Designing an antibody against a TfoX/Sxy family protein

A phenylalanine on a loop, sandwiched in sequence between a methionine and a glycine pair, is the landmark of this site on the TfoX/Sxy family protein from Algiphilus sp. The binder is an antibody Fv. Every structure and outcome here is computed by a predictive model, and no binding was measured.

Target sequence: MNADLQFAQLVADQLSEWAPIRPRRMFGGVGLFREGRMFALVYDGALYFKCNAQNAAAFDAVQAPAFCYHRQGRTIALSYRQAPEAAIDDADDLRGWADHAWRAALSKSHDTN

Starting design: VH: QVQLVQSGAEVKKPGASVKVSCKASGYTFTLHAINWVRQATGQGLEWMGGMLPVFDKTGYAQKFQGRVTMTTNTAISTAYMELSSLRSEDTAVYYCVRGGSFLTDSEGPFALDPWGQGTLVTVSS VL: QSVLTQPPSASGTPGQRVTISCSGSSSNIGYYYVSWYQQLPGTAPKLLIYSNNKRASGVPDRFSGSKSGTSASLAIGGLQSEDEADYYCAAADYTFDSEWVFGGGTRLTVL

Here is the predicted structure of the unmutated complex.
């Protein structure tokens, strides 16, 4: 059993009262989908949530690393930030982070007033 | 303009190995999975394995575990599939095909598109 | 022996509507998205339908897909002679090491 898939299933179970979440294996990682949209991923034992301008400050406040990869000698950050470790153990906290990620994943998210 | 171009047909003897190449263009090579699918004459499609180059991570179908190696050279956007210990039943057309990527896909469609043109590998004594 | 089950053949006359079934299980079609591929003789497969029911770019709207439970269906309305091809369904499956499982293919003949 893939350890990241097991972790992703744990996260999906913790979020079950928020929404039905479907993990999917994707070579080296696991995407987490709600209503057919990916809002989070698990890679190398870490959970990452999709971010946008709306939720970036919350991740900055806890110095959450961005998910990065290397291309042609450069480090490129994707729009996913690591979830705070404490959030994984608290279903209510995790649901709050997931909801912010979901709003970011709704493509062309509109800023609130 | 997304395109996968494969190396040419090969004729091999039983017990040999074959290495098929697949050059990608028109997209960010490292962010999409590359899959290998084969099709014996008159038969269906069989997934052999794949990899996502950004993670340098492979997954092989159990049937081919131990005989197949999939690699990339990201500097030239090229994927390779090597199949060893060839048998006559390995005679097939081998396709490379781009898979979905979770890094760039906010709506989550995972499909196989585009396909390379195919490489016929004939194994005969 | 394919993980997903399709009828080996189907036929229709020009103008008719034809459906091609794809039967799976809770670990594949029941859990993941379905895609469909058209393979004309002597050519590579081509993506036709993804995400259960979305048409790939350039695919006519007479092609449609659907999914119910552990089964999927491809429908071709207004059948034309150029639709004569092999059709494959595919999905992920969380119980196998393979990321992709295919149907056995359906050969569609246009009479």
């Amino acid at each position: 059993m893939n350890a990241d898939l097991q972790f992703a299933q744990l996260v999906a179970d913790q979020l079950s009262e928020w929404a039905p979440i479907r993990p999917r294996r994707m070579f080296g990682g696991v995407g987490l989908f709600r209503e057919g949209r990916m809002f989070a991923l698990v890679y190398d034992g870490a959970l990452y949530f999709k971010c946008n301008a709306q939720n970036a400050a919350a991740f900055d406040a806890v110095q959450a690393p961005a998910f990065c990869y290397h291309r042609q000698g450069r480090t490129i950050a994707l729009s996913y930030r690591q979830a705070p470790e404490a959030a994984i153990d608290d279903a209510d906290d995790l649901r709050g982070w997931a909801d912010h990620a979901w709003r970011a994943a709704l493509s062309k998210s509109h800023d609130t007033n | 303009q997304v395109q996968l171009v494969q190396s040419g047909a090969e004729v091999k003897k039983p017990g040999a190995s074959v290495k098929v190449s697949c050059k990608a263009s028109g997209y960010t090579f490292t962010l999409h999975a590359i899959n290998w699918v084969r099709q014996a004459t008159g038969q269906g499609l069989e997934w052999m394995g794949g990899m996502l180059p950004v993670f340098d991570k492979t997954g092989y179908a159990q049937k081919f575990q131990g005989r197949v190696t999939m690699t990339t050279n990201t500097a030239i956007s090229t994927a390779y599939m090597e199949l060893s210990s060839l048998r006559s039943e390995d005679t097939a057309v081998y396709y490379c095909v781009r898979g979905g990527s979770f890094l760039t896909d906010s709506e989550g469609p995972f499909a196989l598109d585009p396909w390379g043109q195919g490489t016929l590998v004939t194994v005969s004594s | 022996q394919s993980v997903l089950t399709q009828p080996p053949s189907a036929s229709g006359t020009p103008g008719q509507r034809v459906t091609i079934s794809c039967s799976g299980s809770s670990s594949n079609i029941g859990y993941y998205y379905v895609s469909w591929y058209q393979q004309l003789p002597g050519t590579a497969p081509k993506l036709l339908i993804y995400s259960n029911n979305k048409r790939a770019s350039g695919v006519p709207d007479r092609f449609s897909g659907s999914k119910s439970g552990t089964s999927a269906s491809l429908a071709i309305g207004g059948l034309q002679s150029e639709d004569e091809a092999d059709y494959y369904c595919a999905a992920a499956d969380y119980t196998f090491d393979s990321e992709w499982v295919f149907g056995g293919g359906t050969r569609l003949t246009v009479l």

The prefixes H: and L: mark the antibody's heavy and light chains, each numbered sequentially, and unprefixed residues belong to the target. Each mutant is made from and compared with the baseline, the best design so far.

1. H:G50 and H:T58 in CDR-H2 both graze that phenylalanine, F27. What happens with H:G50→P and H:T58→H? Prediction: The pair is deleterious, and the model finds no reliable binding pose. Proline may distort the backbone, though either substitution could be responsible. Neither is kept.

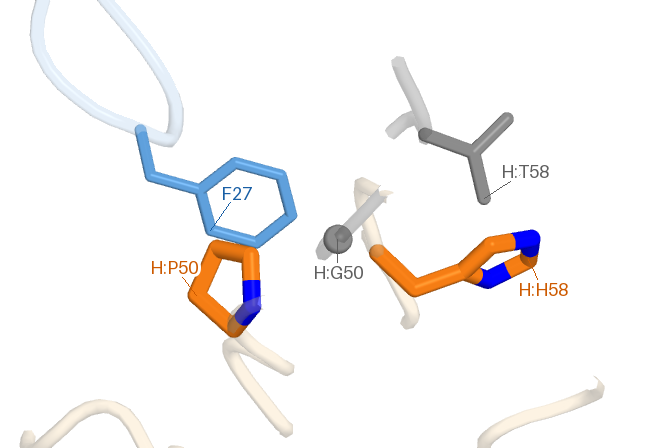
H:G50→P and H:T58→H beside F27, with old side chains gray, new ones orange and target residues blue. The close-ups each come from a single predicted structure, whose polar contacts are dashed; the text goes by what most predictions agree on, which may be fewer bonds.

2. L:Y32 in CDR-L1 hydrogen-bonds to the P23 backbone and rests against R24. How does L:Y32→T fare? Prediction: The substitution is neutral, so the baseline stays. Threonine makes no lasting contact, and the H:W47 contact with F27 and H:K57 contact with G28 also disappear. The contacts do not explain why these losses are tolerated.

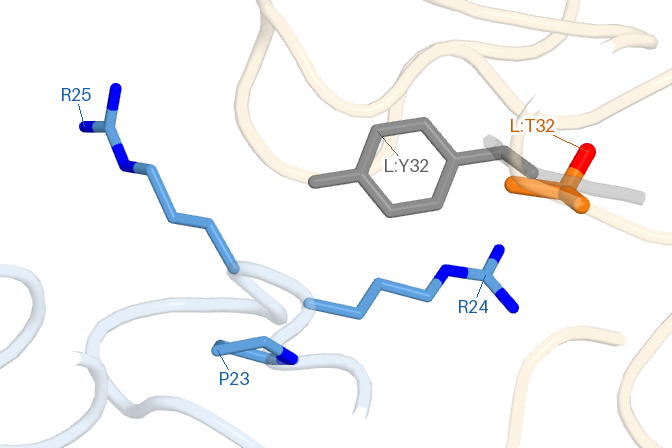
L:Y32→T with P23, R24 and R25.

3. In CDR-H3, H:F102 lies against M26, G29, M38 and L41, while H:L103 meets F67 and L78. What follows from H:F102→N and H:L103→P? Prediction: This mutant is less likely to bind, by the model, and is dropped. It cannot be placed with confidence, plausibly because a polar amide and a rigid proline together cover this hydrophobic patch poorly.

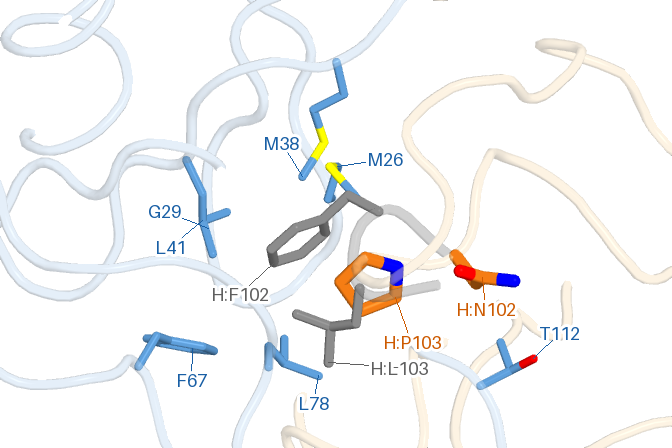
H:F102→N and H:L103→P with M26, M38, L41, F67 and L78.

4. H:S106 in CDR-H3 only brushes R37 and M38. What does the bulky H:S106→W do? Prediction: Expected affinity is about the same, and the baseline stands. Tryptophan finds no stable partner. Elsewhere H:D105 meets K108, while L:K67 comes near the similarly charged R22.

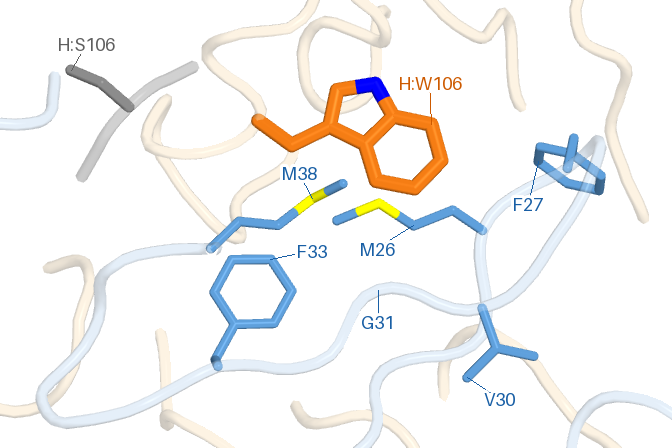
H:S106→W with M26, F27, F33 and M38, the old binder superimposed on the new pose.

5. What if the same serine, at the edge of R37 and M38, takes a positive charge through H:S106→R? Prediction: The effect is neutral, and serine stays. Arginine holds no steady contact, and H:W47 leaves F27. This position seems to contribute little in the current pose.

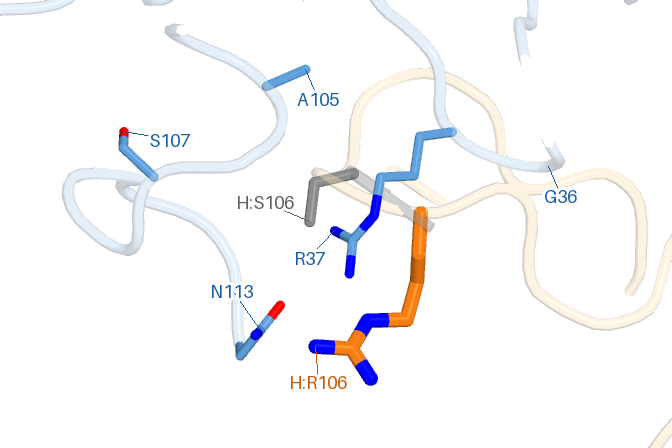
H:S106→R with G36, R37 and A105.

6. H:V54 in CDR-H2 leans on Y69. How does the slightly larger side chain of H:V54→I compare? Prediction: The modelled interface is about as good, leaving the baseline in place. The pose shifts and isoleucine meets I76 and L78, perhaps offsetting contacts lost with Y69, F27 and L41.

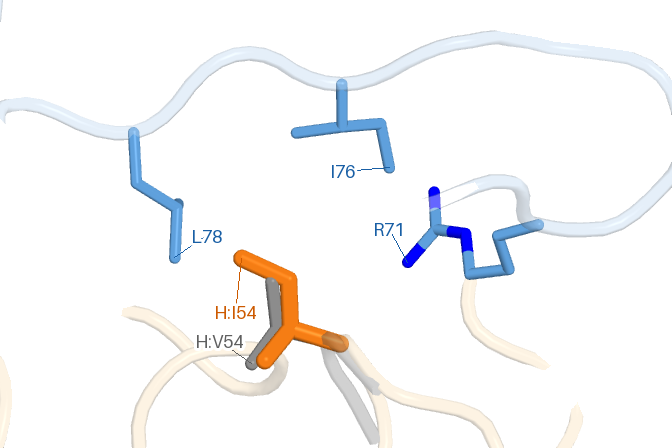
H:V54→I with R71, I76 and L78, the old binder superimposed on the new pose.

7. H:L31 in CDR-H1 contacts Y69, and H:G50 skims F27. What comes of H:L31→F with H:G50→L? Prediction: The pair is expected to reduce affinity and is discarded. No dependable pose emerges. Together with the first mutant, this suggests little room at H:G50, although that position is not tested alone.

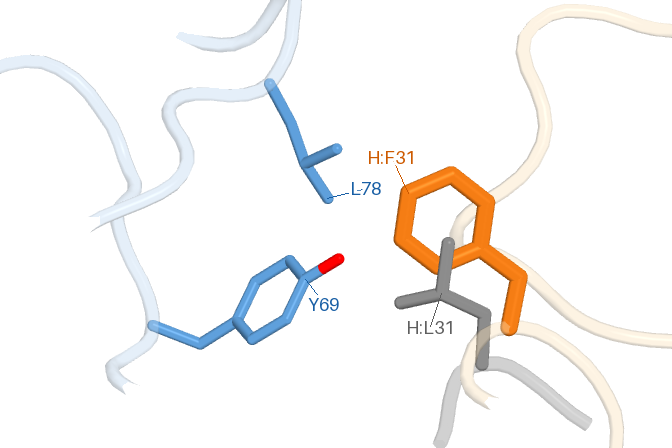
H:L31→F with Y69 and L78.

8. What if H:V54, the neighbor of Y69, becomes small and polar through H:V54→S? Prediction: Binding is about as likely as before, by the model, and valine stays. In a shifted pose, serine hardly reaches Y69, H:L103 trades F67 for Y69, and L:Y94 meets R22. The interface appears able to rearrange around either replacement of this valine.

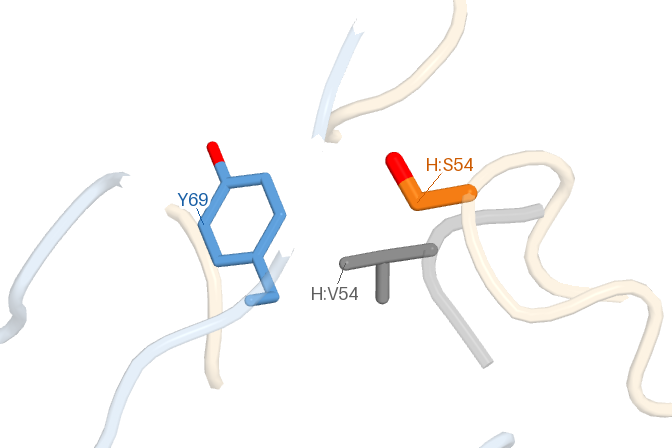
H:V54→S beside Y69.

9. H:N35 in CDR-H1 lightly touches F27, and H:E107 in CDR-H3 forms a salt bridge with R37. What do H:N35→F and H:E107→S bring? Prediction: The modelled interface improves, and this mutant becomes the baseline. The new phenylalanine presses against F27, while serine gives up the salt bridge and just reaches G36. As the pose shifts, L:D97 and L:S98 hydrogen-bond to the F27 backbone, and L:S98 pairs with the R25 backbone. H:L31, H:W47 and H:F55 lose contact with Y69, F27 and Y43, respectively. Better enclosure of F27 is a plausible cause, but the two substitutions cannot be credited separately.

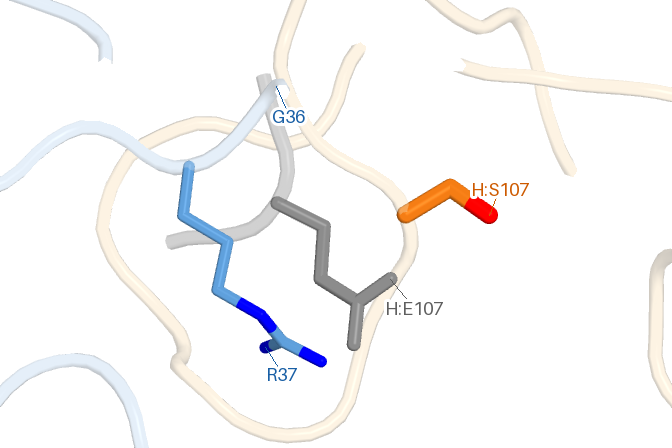
H:E107→S with G36 and R37.

10. H:F110 in CDR-H3 now contacts R24, F33 and G36. L:Y33 in CDR-L1 lies against E35 and G36 and hydrogen-bonds to the E35 backbone. What results from H:F110→L and L:Y33→V? Prediction: The pair is beneficial, and both enter the baseline. The smaller side chains keep their packing partners, and although the E35 bond goes, H:L110 gains a backbone-to-backbone bond with G36. The pose moves again, separating H:P109 from F33 and adding backbone hydrogen bonds from H:F102 to Y80 and from H:T104 to K50 and S79. Reduced bulk may let CDR-H3 settle closer.

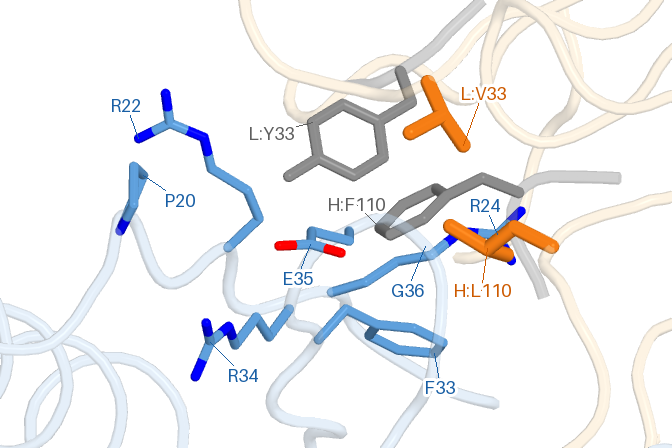
H:F110→L and L:Y33→V with R24, F33, E35 and G36.

11. H:G99 in CDR-H3 has no persistent contact with the target. What is the effect of H:G99→D? Prediction: It is expected to enhance affinity and is carried forward. Aspartate forms a salt bridge with R24, and this charge pairing probably drives the gain. H:S101 also meets F33, H:L103 meets L41 and H:D105 hydrogen-bonds to S79, while backbone bonds to Y80, S79 and A105 are lost.

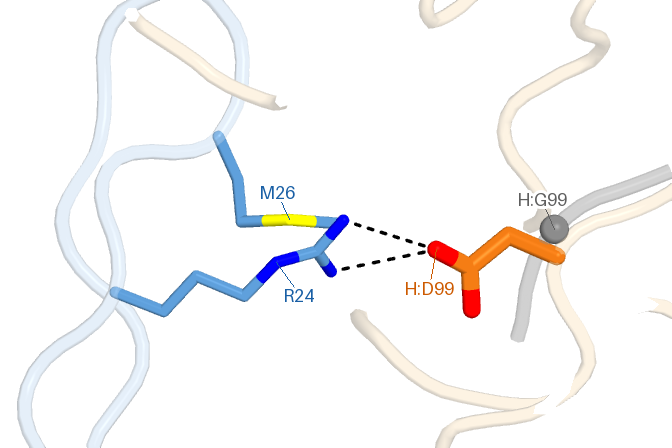
H:G99→D with R24 and M26.

12. H:L52 in CDR-H2 sits against F27, and H:F102 against M26. How do H:L52→M and H:F102→W perform? Prediction: They are neutral together and are not adopted. Each keeps its partner, presumably because both remain hydrophobic, though H:A33 loses F27 and H:T104 loses its bond to K50.

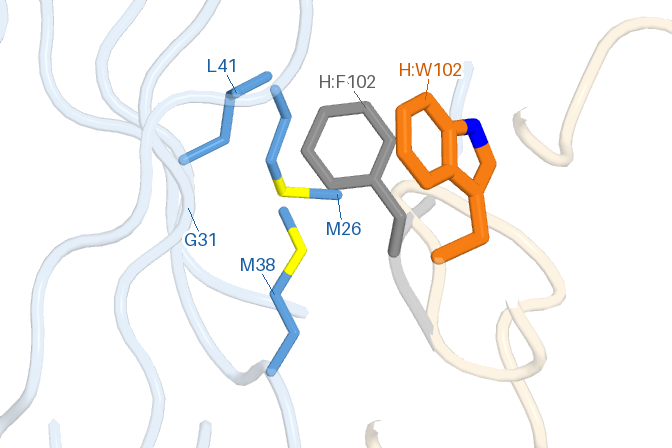
H:F102→W with M26, M38 and L41.

13. H:F55 in CDR-H2 contacts Y43 and F67, and H:F102 still rests on M26. What about H:F55→W with H:F102→M? Prediction: The modelled interface neither improves nor deteriorates appreciably, so the baseline holds. Tryptophan spans M26, G28, G29 and Y43, methionine only grazes M38 and Y80, and L:S98 loses its backbone pairing with R25. Gains and losses may cancel.

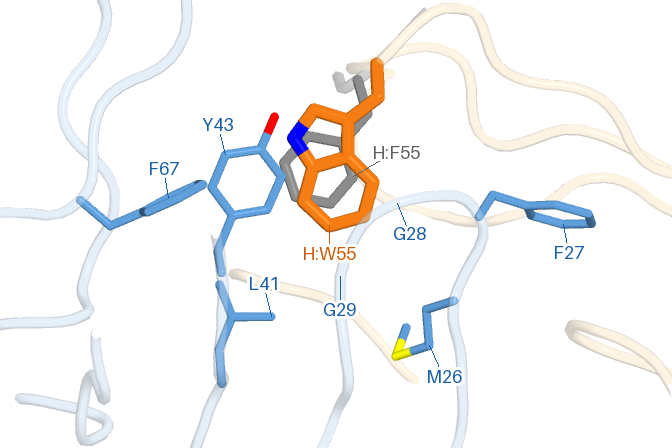
H:F55→W with M26, G28, G29, Y43 and F67.

14. L:S98 in CDR-L3 hydrogen-bonds to the backbone at R25 and F27 and also nestles against F27. Where does L:S98→I lead? Prediction: The substitution is deleterious, and serine is retained. Isoleucine touches M26 and F27 but makes none of those bonds. The bonds from L:T95 to R25 and L:D97 to F27 vanish too, as does the H:L103 contact with L41. A branched, nonpolar side chain probably disrupts the loop's fit along the polar target backbone.

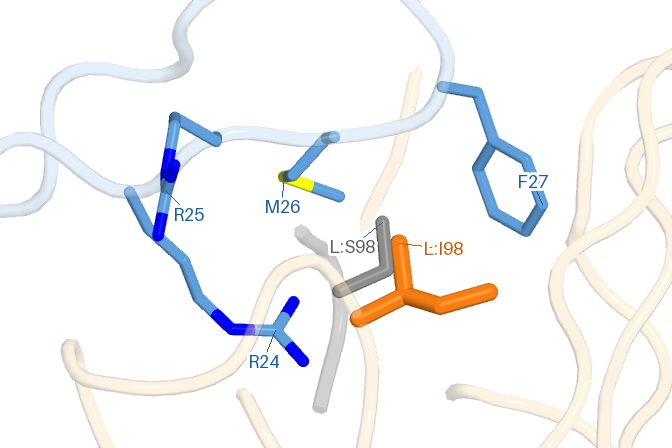
L:S98→I with R25, M26 and F27.

15. H:G26 in CDR-H1 scarcely reaches N113, and H:D99 makes the salt bridge with R24. What do H:G26→D and H:D99→N change? Prediction: The modelled interface deteriorates sharply, and the mutant is set aside. H:D26 finds no steady partner, and uncharged H:N99 only brushes R24. Contacts from H:S101 to F33, H:L103 to L41 and L:D97 to R25 disappear, although H:K57 gains G28. Given the result of H:G99→D alone, the broken salt bridge is the likeliest cause, but H:G26→D may contribute.

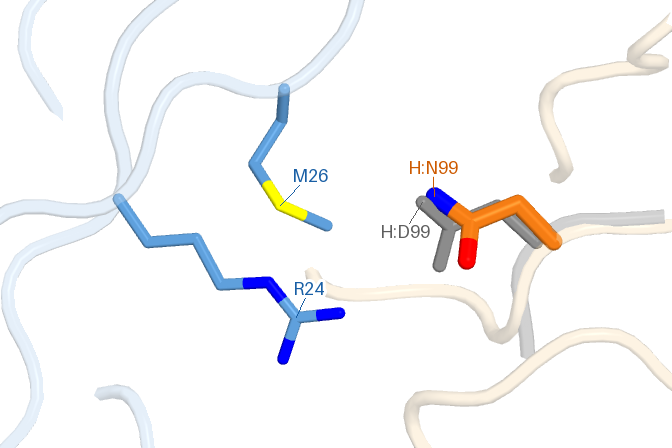
H:D99→N with R24 and M26, the old binder superimposed on the new pose.

16. H:F102 lies against M26. What does adding a hydroxyl through H:F102→Y do? Prediction: Expected affinity hardly moves, and phenylalanine stays. Tyrosine keeps the M26 contact, suggesting that its ring serves equally well.

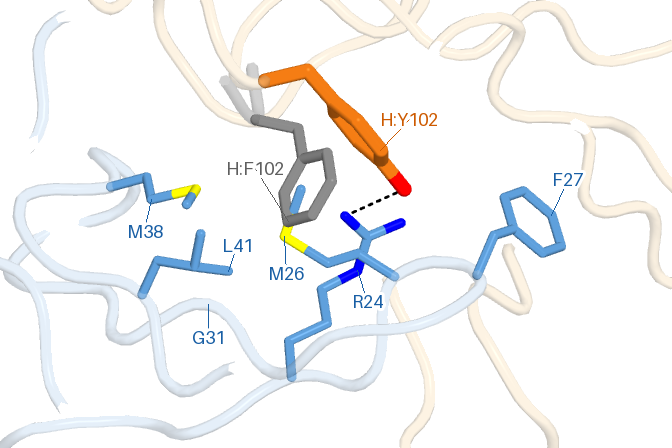
H:F102→Y with M26, M38 and L41.

The best design overall is mutant 11, which carries H:N35→F, H:G99→D, H:E107→S, H:F110→L and L:Y33→V. By the model, it is far more likely to bind than the starting design, and its interface is predicted with confidence.

Final design: VH: QVQLVQSGAEVKKPGASVKVSCKASGYTFTLHAIFWVRQATGQGLEWMGGMLPVFDKTGYAQKFQGRVTMTTNTAISTAYMELSSLRSEDTAVYYCVRDGSFLTDSSGPLALDPWGQGTLVTVSS VL: QSVLTQPPSASGTPGQRVTISCSGSSSNIGYYVVSWYQQLPGTAPKLLIYSNNKRASGVPDRFSGSKSGTSASLAIGGLQSEDEADYYCAAADYTFDSEWVFGGGTRLTVL

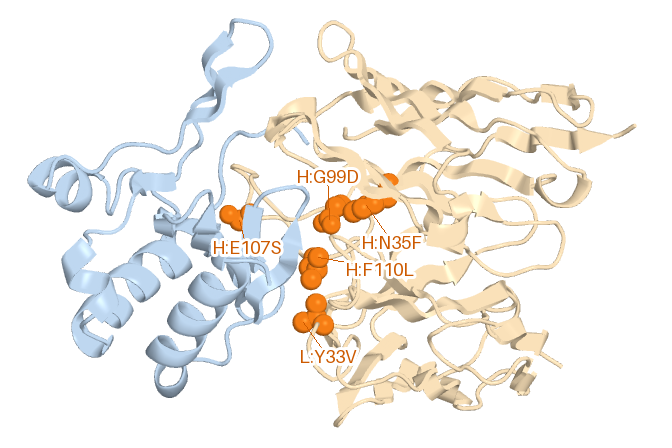
The final complex, with the target pale blue, the binder pale orange and side chains that differ from the start as orange spheres.

The predictions favor a binder that surrounds F27 with nonpolar side chains, here H:A33, H:F35 and H:L52, and offers R24 a negative charge at H:D99. They also favor small polar residues in CDR-L3, especially L:S98, to hydrogen-bond along the backbone from R25 to F27. Near G36, the moderate-sized aliphatic pair H:L110 and L:V33 is preferred to the aromatic pair, while the original salt bridge to R37 appears dispensable.

The hydrophobic patch of M26, M38, L41 and L78 calls for matching cover from H:F102 and H:L103, with tyrosine, tryptophan or methionine tolerated in place of the phenylalanine. The predictions argue against neutralizing H:D99 or putting a bulky hydrophobic residue at L:S98. On the weaker evidence of paired substitutions, they also discourage enlarging H:G50 or replacing H:F102 and H:L103 with a small polar residue and proline.